# Reading a binding interface one substitution at a time: an antibody Fv against ribosome-binding factor A

The target is ribosome-binding factor A from a member of the Spirochaetota.

Target sequence: MSIREERIKKSIEKEVMNLIVNGSIKDPRVPNLLTITKVTLSKDKHYSHIYITLTGTEQAKELAVKGLNNAKGFIQLNLADKLQLRYTPKIEFRLDKFEDKAELVDELLKQISDELHNGAIKSDE

Starting Fv, VH and VL, each numbered sequentially from its first residue: VH: QVQLQQSGAELVKPGASVKLSCTPSGFSITEAYMQWVKQRPEQGLEWIGRINASGGIIKYDPKFQGKATITADTSSNTAYLQLSSLTSEDTAVYYCASKAVDKGAPLFLEYWGQGTTVTVSS VL: DIEMTQSPSSLGVSVGEKVTMSCKSSQNLVDLFSERNTLAWYQQKPGQSPKLLIYWASKRASGVPDRFTGTGSGTDFTLTISSVKAEDLAVYYCQQFYSWPLTFGAGTKLELK

A model of the two together, with the target as the first chain:
């Protein structure tokens, strides 16, 4: 992973946030207040996934992702202009579900801990 | 299906101006560079310039600075090429071309219009 | 500006022959970010608009028969038609999309003998 790749990821994040904050994305499903949590680049640099989160219902989150993906052609063209890239990766927006995964991992860890505690008591026999 | 519909043939006098149009179907001009290419009779292709219709940069080949003006109207989804101070050297077919959605933002010309013939007659 | 030089300017061929044509750029066309060659090939049949054949030097556009093959890298590129058909009579242009202004080669005209 190169310094150049990290700079491009940061530039994508910055420019996408600029488009959202300044109201350039006209899809009404896209709120002005959201967070980009991660930008990835595939090894061949053909694809970039942009992970977002926002405060709201699960329906509002899903609508925001749909609205952003509806505008991806516009966003890609503006990224190409701003970053002066000869090729801008094909972008796709996704909902960041890391907090949900962390909760699932916490539940699994709690279940494993309960099983070890119960097993230690019983194995004294 | 993607198509680029261009305006009809023009017969014009030297010194006049002409404005050509190109309207894509199947995508918005805010999603792709709308580009223009000139081809004189029995000759090769010359890139004129392109526009990002969402208020972005317009670029021209220096050879067409002052000759060509590229504009766009997003409400009608139409790009325009205006040619000024016409001479016999401007007699050519003018193509609009673009790259539409879903392959990144590359600069090669995936879709081409049918071309508009401009004839400058003395 | 990047100059694109095509050779030969014309070729006479028979149906079924293998044909190669050359395109050379005045500078390296490899994009350092994507590591791809920023070169395209177009076919223009008489009376028709150009049609994209090959992009990124070697990737066939949708609907292009596999008898068309693009090869090469850097400054030297080749378009090959493995078995020419009558419908392949056209002028073939290469084009760099490395930097503005975009530039085309002068073309290679393919004619049947």
């Amino acid at each position: 992973m190169s310094i150049r790749e990290e700079r491009i990821k940061k530039s994508i994040e910055k420019e996408v946030m600029n488009l959202i904050v300044n109201g350039s994305i006209k899809d009404p499903r896209v709120p002005n207040l959201l967070t980009i949590t991660k930008v990835t680049l595939s090894k061949d640099k053909h694809y970039s996934h942009i992970y977002i989160t926002l405060t709201g219902t699960e329906q509002a989150k899903e609508l925001a992702v749909k609205g952003l993906n509806n505008a991806k052609g516009f966003i890609q063209l503006n990224l190409a202009d701003k970053l002066q890239l000869r090729y801008t990766p094909k972008i796709e927006f996704r909902l960041d579900k890391f907090e949900d995964k962390a909760e699932l991992v916490d539940e699994l860890l709690k279940q494993i801990s309960d099983e070890l505690h119960n097993g230690a008591i019983k194995s004294d026999e | 299906q993607v198509q680029l519909q261009q305006s009809g043939a023009e017969l014009v006098k030297p010194g006049a101006s002409v404005k050509l149009s190109c309207t894509p179907s199947g995508f918005s001009i805010t999603e792709a560079y709308m580009q223009w290419v000139k081809q004189r009779p029995e000759q090769g292709l010359e890139w004129i310039g392109r526009i990002n219709a969402s208020g972005g940069i317009i670029k021209y080949d220096p050879k067409f600075q002052g000759k060509a003006t590229i504009t766009a109207d997003t409400s009608s989804n139409t790009a325009y090429l205006q040619l000024s101070s016409l001479t016999s050297e401007d007699t050519a077919v003018y193509y609009c071309a673009s790259k539409a959605v879903d392959k990144g933002a590359p600069l090669f010309l995936e879709y081409w219009g049918q071309g508009t013939t401009v004839t400058v007659s003395s | 500006d990047i100059e694109m030089t095509q050779s030969p300017s014309s070729l006479g061929v028979s149906v079924g022959e293998k044909v190669t044509m050359s395109c050379k750029s005045s500078q390296n066309l490899v994009d350092l970010f994507s590591e791809r060659n920023t070169l395209a090939w177009y076919q223009q049949k008489p009376g028709q608009s150009p049609k994209l054949l090959i992009y990124w030097a070697s990737k066939r556009a949708s609907g292009v028969p596999d008898r068309f093959t693009g090869t090469g890298s850097g400054t030297d590129f080749t378009l090959t038609i493995s078995s020419v058909k009558a419908e392949d009579l056209a002028v073939y242009y290469c084009q760099q999309f490395y930097s503005w202004p975009l530039t085309f080669g002068a073309g290679t005209k393919l004619e049947l003998k």

Every structure and every binding effect described here is computed, not measured, and could be wrong.

## VH I57→T, VH V101→L and VL L32→D

What happens when I57 in CDR-H2 becomes threonine, V101 in CDR-H3 becomes leucine and L32 in CDR-L1 becomes aspartate? Together the three are predicted to be strongly advantageous, and this design becomes the new parent sequence. In the starting Fv, VH I57 only grazes the target's D81, VL L32 only grazes its R4, and VH V101 has no steady partner. Afterwards, T57 packs against D81 and hydrogen-bonds to it through both backbone and side chain, while VL D32 forms a salt bridge with R4. L101 gains just a marginal contact with G73 and Q76. Exchanging greasy side chains for polar or charged ones beside charged target residues probably helps, but the shares of the three substitutions cannot be separated.

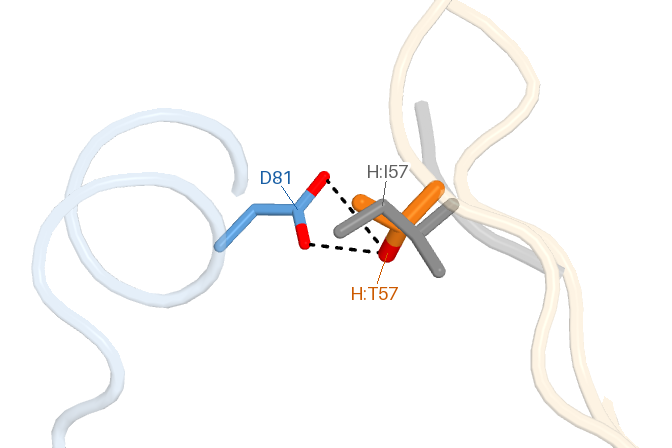
VH I57→T, with the old side chain in gray, the new one in orange and the target's D81 in blue. Here and below, any dashes link polar atoms that lie close in one sampled model; the text follows the consensus of the predictions, so the two can differ.

## VH G55→A

Does one extra methyl group in CDR-H2 matter? The substitution is predicted to be tolerated, with no clear change in affinity, and the parent sequence stays as it was. G55 has no steady contact with the target, and A55 comes only marginally close to N78 and D81. Nearby, VH T57 loses its backbone hydrogen bond to D81 and its packing there, yet keeps the side-chain hydrogen bond. That surviving bond may be enough to hold this corner together.

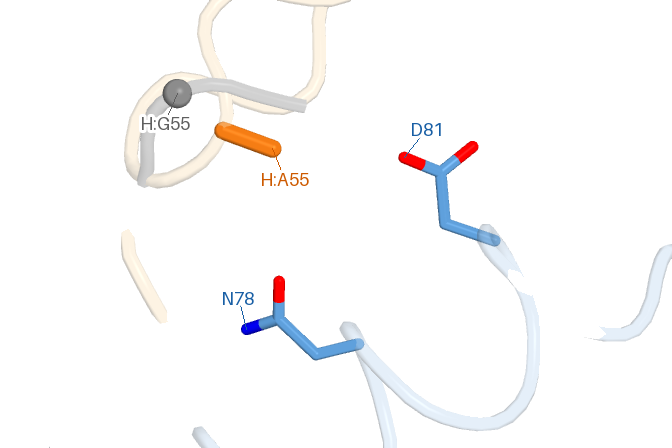
VH G55→A beside the target's N78 and D81.

## VH E31→Y, VH R50→H and VL S34→W

Can CDR-H1, CDR-H2 and CDR-L1 take larger aromatic or altered basic side chains at these three positions? The combination is predicted to be severely damaging, so the parent sequence is kept. There, VH E31 packs against the target's G73, VH R50 forms a salt bridge with D81, and VL S34 sits against Y87. With all three changed, the model no longer places the Fv dependably on the target, so there are no new contacts to read. Histidine is usually a weaker positive charge than arginine, which may cost the pairing with D81, but the design does not show which substitution does the harm.

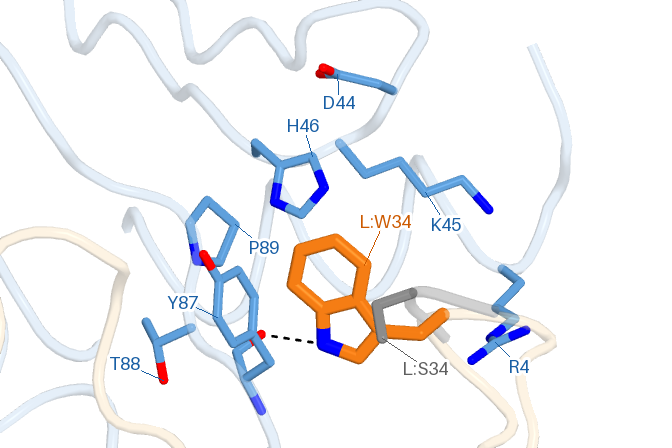
VL S34→W, with the target's R4, D44, K45, H46, Y87, T88 and P89.

## VH A32→S, VH T57→I and VH K103→Y

What if T57 returns to isoleucine while A32 in CDR-H1 becomes serine and K103 in CDR-H3 becomes tyrosine? The modelled interaction gets weaker, and the parent sequence is retained. I57 keeps only a marginal contact with the target's D81, where T57 had packed and hydrogen-bonded. S32 still just grazes L77, as A32 did. Y103 shifts a slight contact from Y87 and K90 to Q76. The clearest loss is at position 57, where isoleucine has no polar group to offer an aspartate, although the other two substitutions may also contribute.

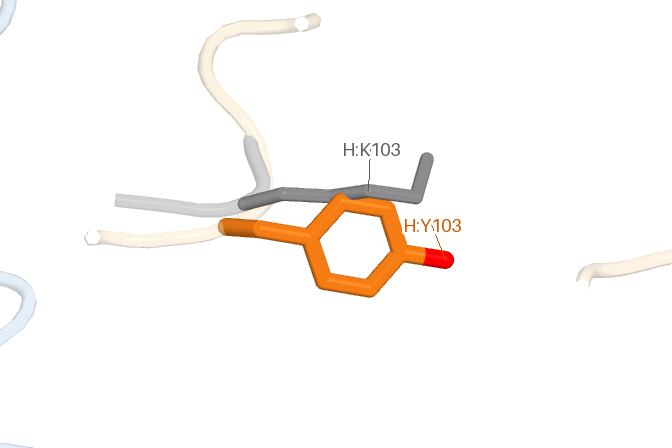
VH K103→Y, where no target residue is close enough to be drawn.

## VH N52→R, VL D32→R and VL F33→L

Could two new arginines, in CDR-H2 and CDR-L1, work alongside a leucine at VL position 33? This design is predicted to impair binding badly, and nothing is carried forward. In the parent sequence, VH N52 packs against the target's L77 and D81 and hydrogen-bonds to D81. VL D32 pairs with R4, and VL F33 packs against I8, L41 and K45. The changed Fv has no trustworthy modelled placement. Arginine at VL 32 would put a positive charge where a negative one had met R4, a likely source of repulsion, but the blame cannot be assigned to one substitution.

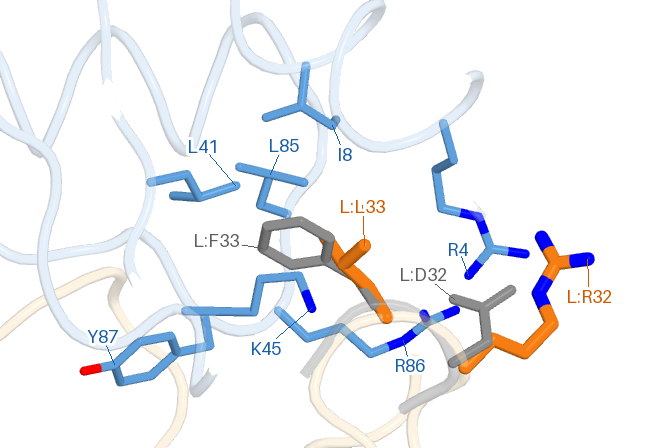
VL F33→L and D32→R laid onto the earlier design's pose, with the target's R4, I8, L41, K45, L85, R86 and Y87.

## VH A105→H, VL F97→Q and VL Y98→D

Around the target's R86, is more polarity an improvement? Predicted affinity is lower with these three substitutions, and the parent sequence stands. The local contacts look richer: H105 in CDR-H3 uses its side chain to hydrogen-bond to the backbone of R86 and packs on R86 and Y87, where A105 made only slight contacts. In CDR-L3, D98 keeps the backbone hydrogen bond to R86 and adds a salt bridge, but the packing of Y98 is gone. Q97, like F97, stays at the margin of R86. Elsewhere, VL R36 loses its hydrogen bond to the backbone of D44 and VL T38 its packing on R86. These contacts do not clearly explain the result; a gained salt bridge is no guarantee of a better prediction.

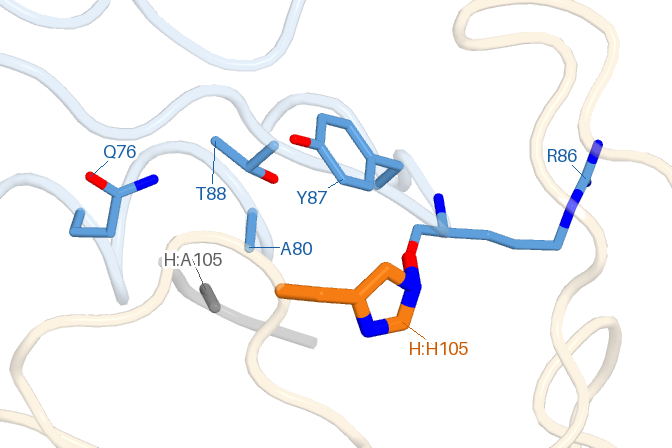
VH A105→H, with the target's Q76, A80, R86, Y87 and T88.

## VH E31→Q, VL T38→E and VL W56→V

Do glutamine in CDR-H1, glutamate in CDR-L1 and valine in CDR-L2 preserve the interface? They are predicted to be highly damaging as a group, and the parent sequence remains in place. Before the change, VH E31 packs against the target's G73, VL T38 against R86, and VL W56 against Y87. Afterwards the model offers no reliable arrangement of the two proteins. Valine has far less surface than tryptophan to lay against Y87, which may matter here, but the three effects are not isolated.

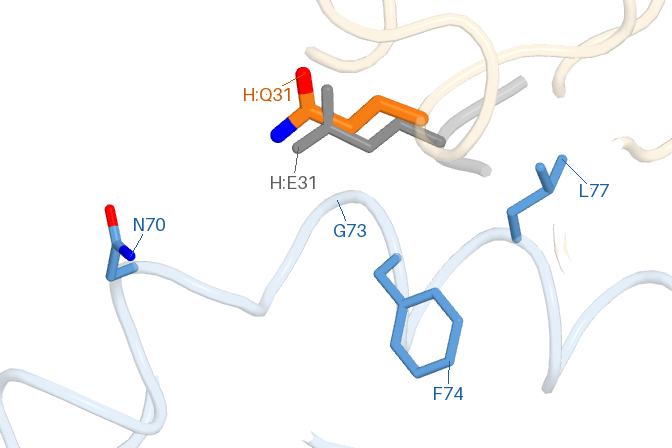
VH E31→Q, with the target's N70, G73, F74 and L77.

## VL D32→P, VL F33→Y and VL Y98→Q

How does the VL side respond to proline and tyrosine in CDR-L1 plus glutamine in CDR-L3? The trio is predicted to be damaging, so the parent sequence does not change. P32 makes a backbone hydrogen bond to the target's R4 but cannot supply the charge that D32 used in its salt bridge. Y33 still packs on I8 but loses L41 and K45. Q98 retains the backbone hydrogen bond and packing on R86 and even gains a side-chain hydrogen bond. The losses in CDR-L1 look the more likely cause, though the combination leaves this open.

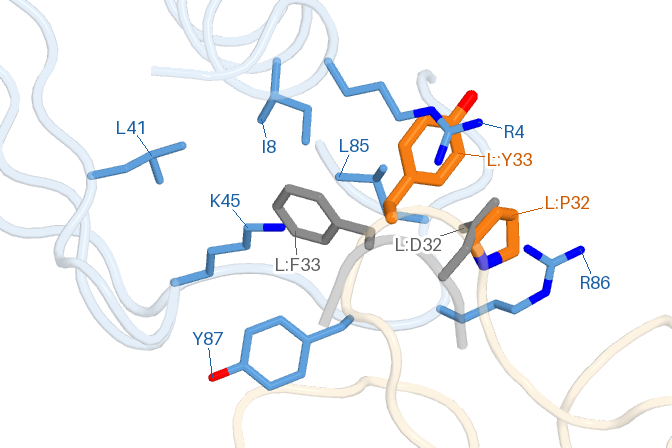
VL F33→Y and D32→P, with the target's R4, I8, L41, K45, L85, R86 and Y87.

## VH L107→R

Would an arginine in CDR-H3 be acceptable so close to the target's own R86? This single substitution is predicted to improve binding, and R107 joins the parent sequence. L107 barely reaches R86, whereas R107 packs against it, despite the two like charges. Neighboring VH P106 also gains packing on A80. The longer side chain probably pays through added contact, but the contacts alone do not show why this outweighs the expected repulsion.

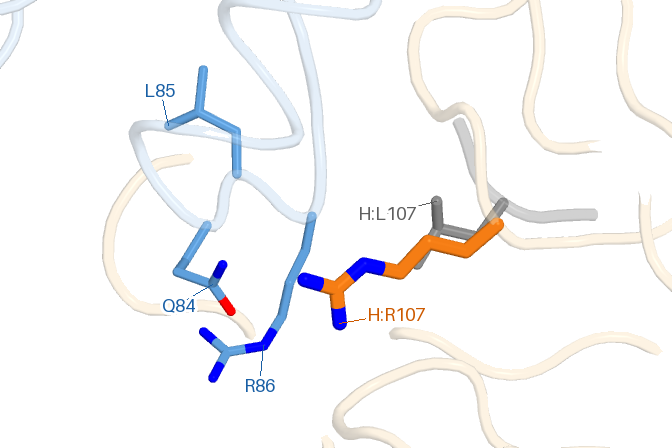
VH L107→R beside the target's Q84, L85 and R86.

## VH Y33→F

Is the tyrosine hydroxyl in CDR-H1 needed? Its removal is predicted to be tolerated, with affinity about level, and the parent sequence keeps Y33. Both side chains pack on the target's L77 and D81, but only tyrosine hydrogen-bonds to D81. With F33 in place, VH N52 gains a hydrogen bond to N78. The shared aromatic packing seems to matter more than the hydroxyl.

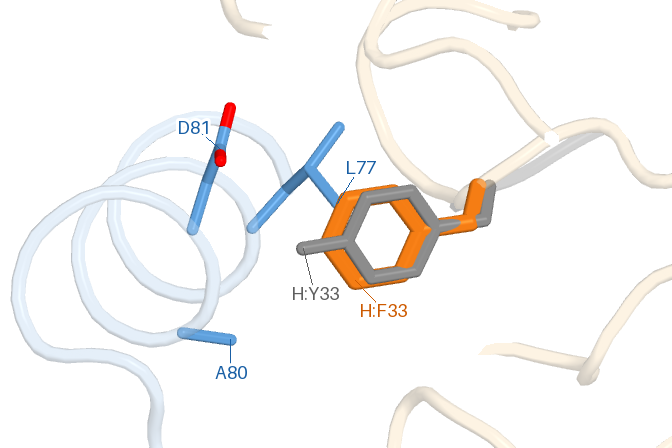
VH Y33→F beside the target's L77, A80 and D81.

## VH G55→A, VL V30→Y and VL Y98→F

What do a small change in CDR-H2, a large one in CDR-L1 and a lost hydroxyl in CDR-L3 add up to? The prediction shows no meaningful difference, and none of the three is adopted. A55 again only skims the target's N78 and D81, and VH T57 again loses its backbone hydrogen bond to D81. Neither V30 nor Y30 has a steady partner. F98 keeps everything Y98 had: the backbone hydrogen bond to R86 and the packing on it. An aromatic ring without a hydroxyl therefore appears sufficient there.

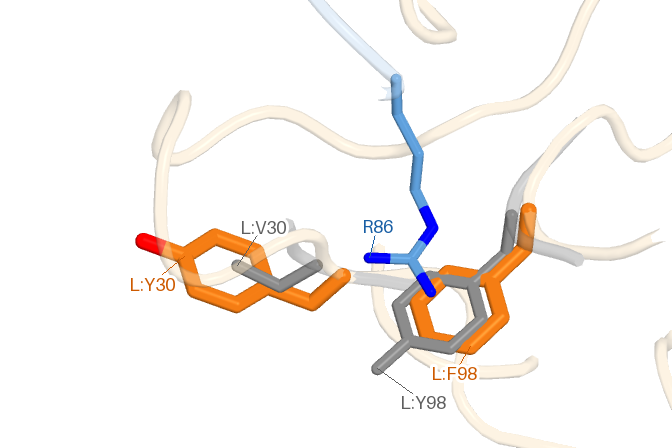
VL Y98→F and V30→Y, with the target's R86.

## VH S54→A

Does CDR-H2 depend on the serine that hydrogen-bonds to the target's N78? Alanine is predicted to be tolerated, leaving affinity essentially unchanged and S54 in the parent sequence. A54 gives up that hydrogen bond but still packs on F74. Across the interface, VL D32 gains a backbone hydrogen bond to R4. Position 54 probably contributes mainly through its small size and its packing.

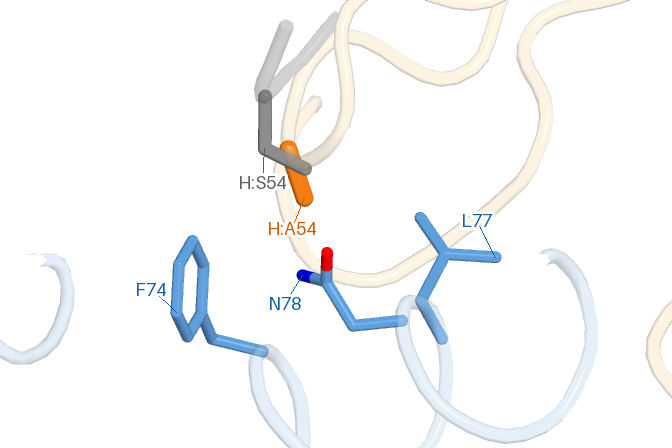
VH S54→A beside the target's F74, L77 and N78.

## VH E31→M

Is a negative charge required at position 31 of CDR-H1? Methionine is predicted to do about as well, so E31 is kept. Both residues pack on the target's G73, and neither makes a polar contact. Glycine has no charge for glutamate to pair with, which fits the indifference.

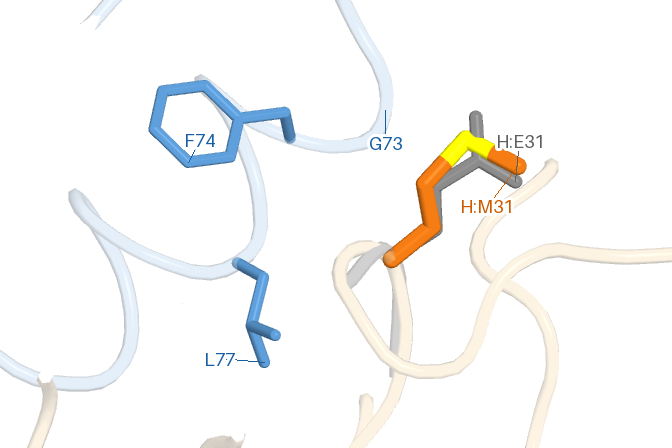
VH E31→M beside the target's G73, F74 and L77.

## VH L101→M

Can a more flexible hydrophobic side chain replace leucine in CDR-H3? Predicted affinity hardly moves, and the parent sequence retains L101. Leucine packs on the target's G73, while methionine packs on Q76 and L77 instead. This patch seems to accept either nonpolar side chain.

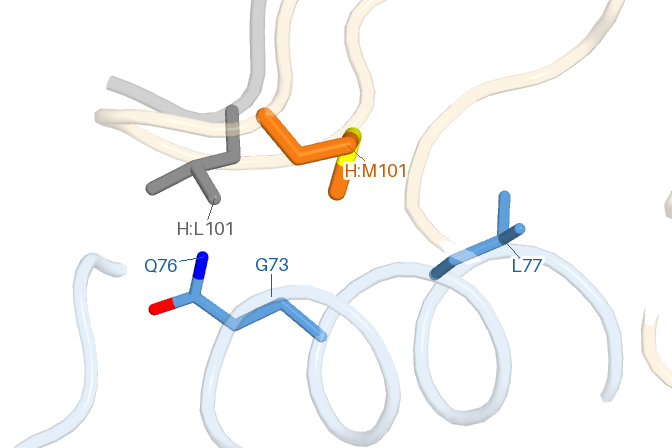
VH L101→M beside the target's G73, Q76 and L77.

## VL Y98→K

What if the CDR-L3 aromatic facing the target's R86 becomes a lysine? This one substitution is predicted to be severely damaging, and Y98 stays. Y98 packs on R86 and hydrogen-bonds to it through its backbone; with K98, the model cannot settle on a believable placement. Losing the ring while adding a second positive charge is the likely problem.

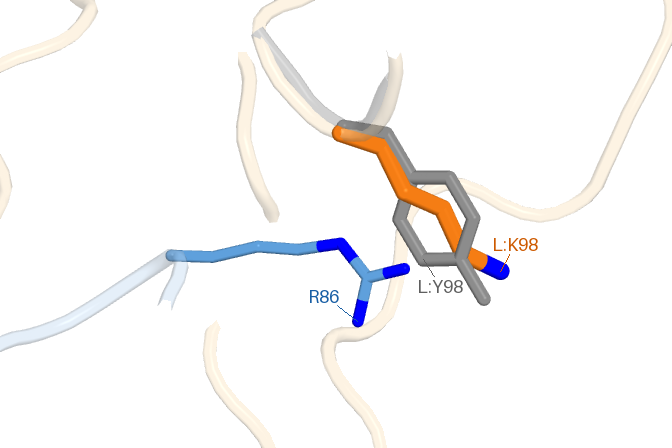
VL Y98→K laid onto the earlier design's pose, with the target's R86.

## VH Y33→F, VH A105→S and VL Y98→F

Do two lost hydroxyls and one gained hydroxyl balance out? The modelled interaction gets stronger, and all three substitutions are carried forward. F33 keeps its packing on the target's L77 and D81 without the hydrogen bond to D81, and F98 keeps both its contacts with R86. S105 is the one with a new polar contact, a side-chain hydrogen bond to the backbone of R86, where A105 had only a slight touch. VH P106 also packs on L77, and VL D32 adds a backbone hydrogen bond to R4. Since Y33→F alone made no clear difference, S105 may be helping, but it has not been tested by itself.

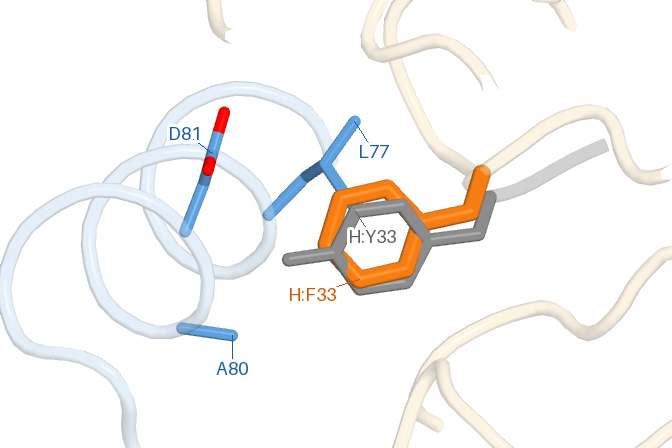
VH Y33→F beside the target's L77, A80 and D81.

## The best design

This last design is the best overall, with predicted binding far better than that of the starting Fv. It differs by Y33→F, I57→T, V101→L, A105→S and L107→R in VH, and by L32→D and Y98→F in VL.

Final sequence: VH: QVQLQQSGAELVKPGASVKLSCTPSGFSITEAFMQWVKQRPEQGLEWIGRINASGGTIKYDPKFQGKATITADTSSNTAYLQLSSLTSEDTAVYYCASKALDKGSPRFLEYWGQGTTVTVSS VL: DIEMTQSPSSLGVSVGEKVTMSCKSSQNLVDDFSERNTLAWYQQKPGQSPKLLIYWASKRASGVPDRFTGTGSGTDFTLTISSVKAEDLAVYYCQQFFSWPLTFGAGTKLELK

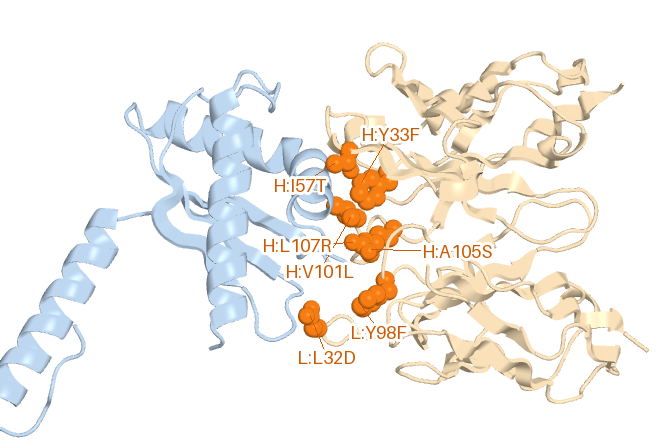
The whole final complex, with the target in pale blue, the binder in pale orange and the side chains that differ from the start as orange spheres.

## What this target wants from a binder

The predictions favor a VH that surrounds the target's D81 with complementary groups. R50 supplies a positive charge, N52 and T57 supply hydrogen bonds, and an aromatic residue at 33 packs alongside, with or without its hydroxyl. Isoleucine at 57 is best avoided, though it was only judged in company. Nearby, positions 31, 54 and 101 are more forgiving: methionine serves as well as glutamate at 31, alanine as well as serine at 54, and methionine as well as leucine at 101.

The target's R86 is the other center. The predictions favor tyrosine or phenylalanine at VL 98 and clearly disfavor lysine; aspartate and glutamine appeared only in weaker combinations. Positive charge near R86 is not always harmful, since arginine at VH 107 is favored. Serine at VH 105 looks promising, but its own effect is unproven.

On the VL side, an acidic residue at 32 suits the target's R4, and phenylalanine at 33 suits the surface formed by I8, L41, K45 and P89. Arginine or proline at 32, and leucine or tyrosine at 33, came only in designs predicted to be worse. Keeping S34 and T38 small and W56 broad and aromatic is the cautious choice around Y87 and R86, although their replacements were never tested alone.

The broader lesson is to match charge at D81 and R4, keep aromatic packing at R86, and not to judge a design by its count of polar contacts: some hydrogen bonds can go at no predicted cost, and a new salt bridge can accompany a weaker prediction.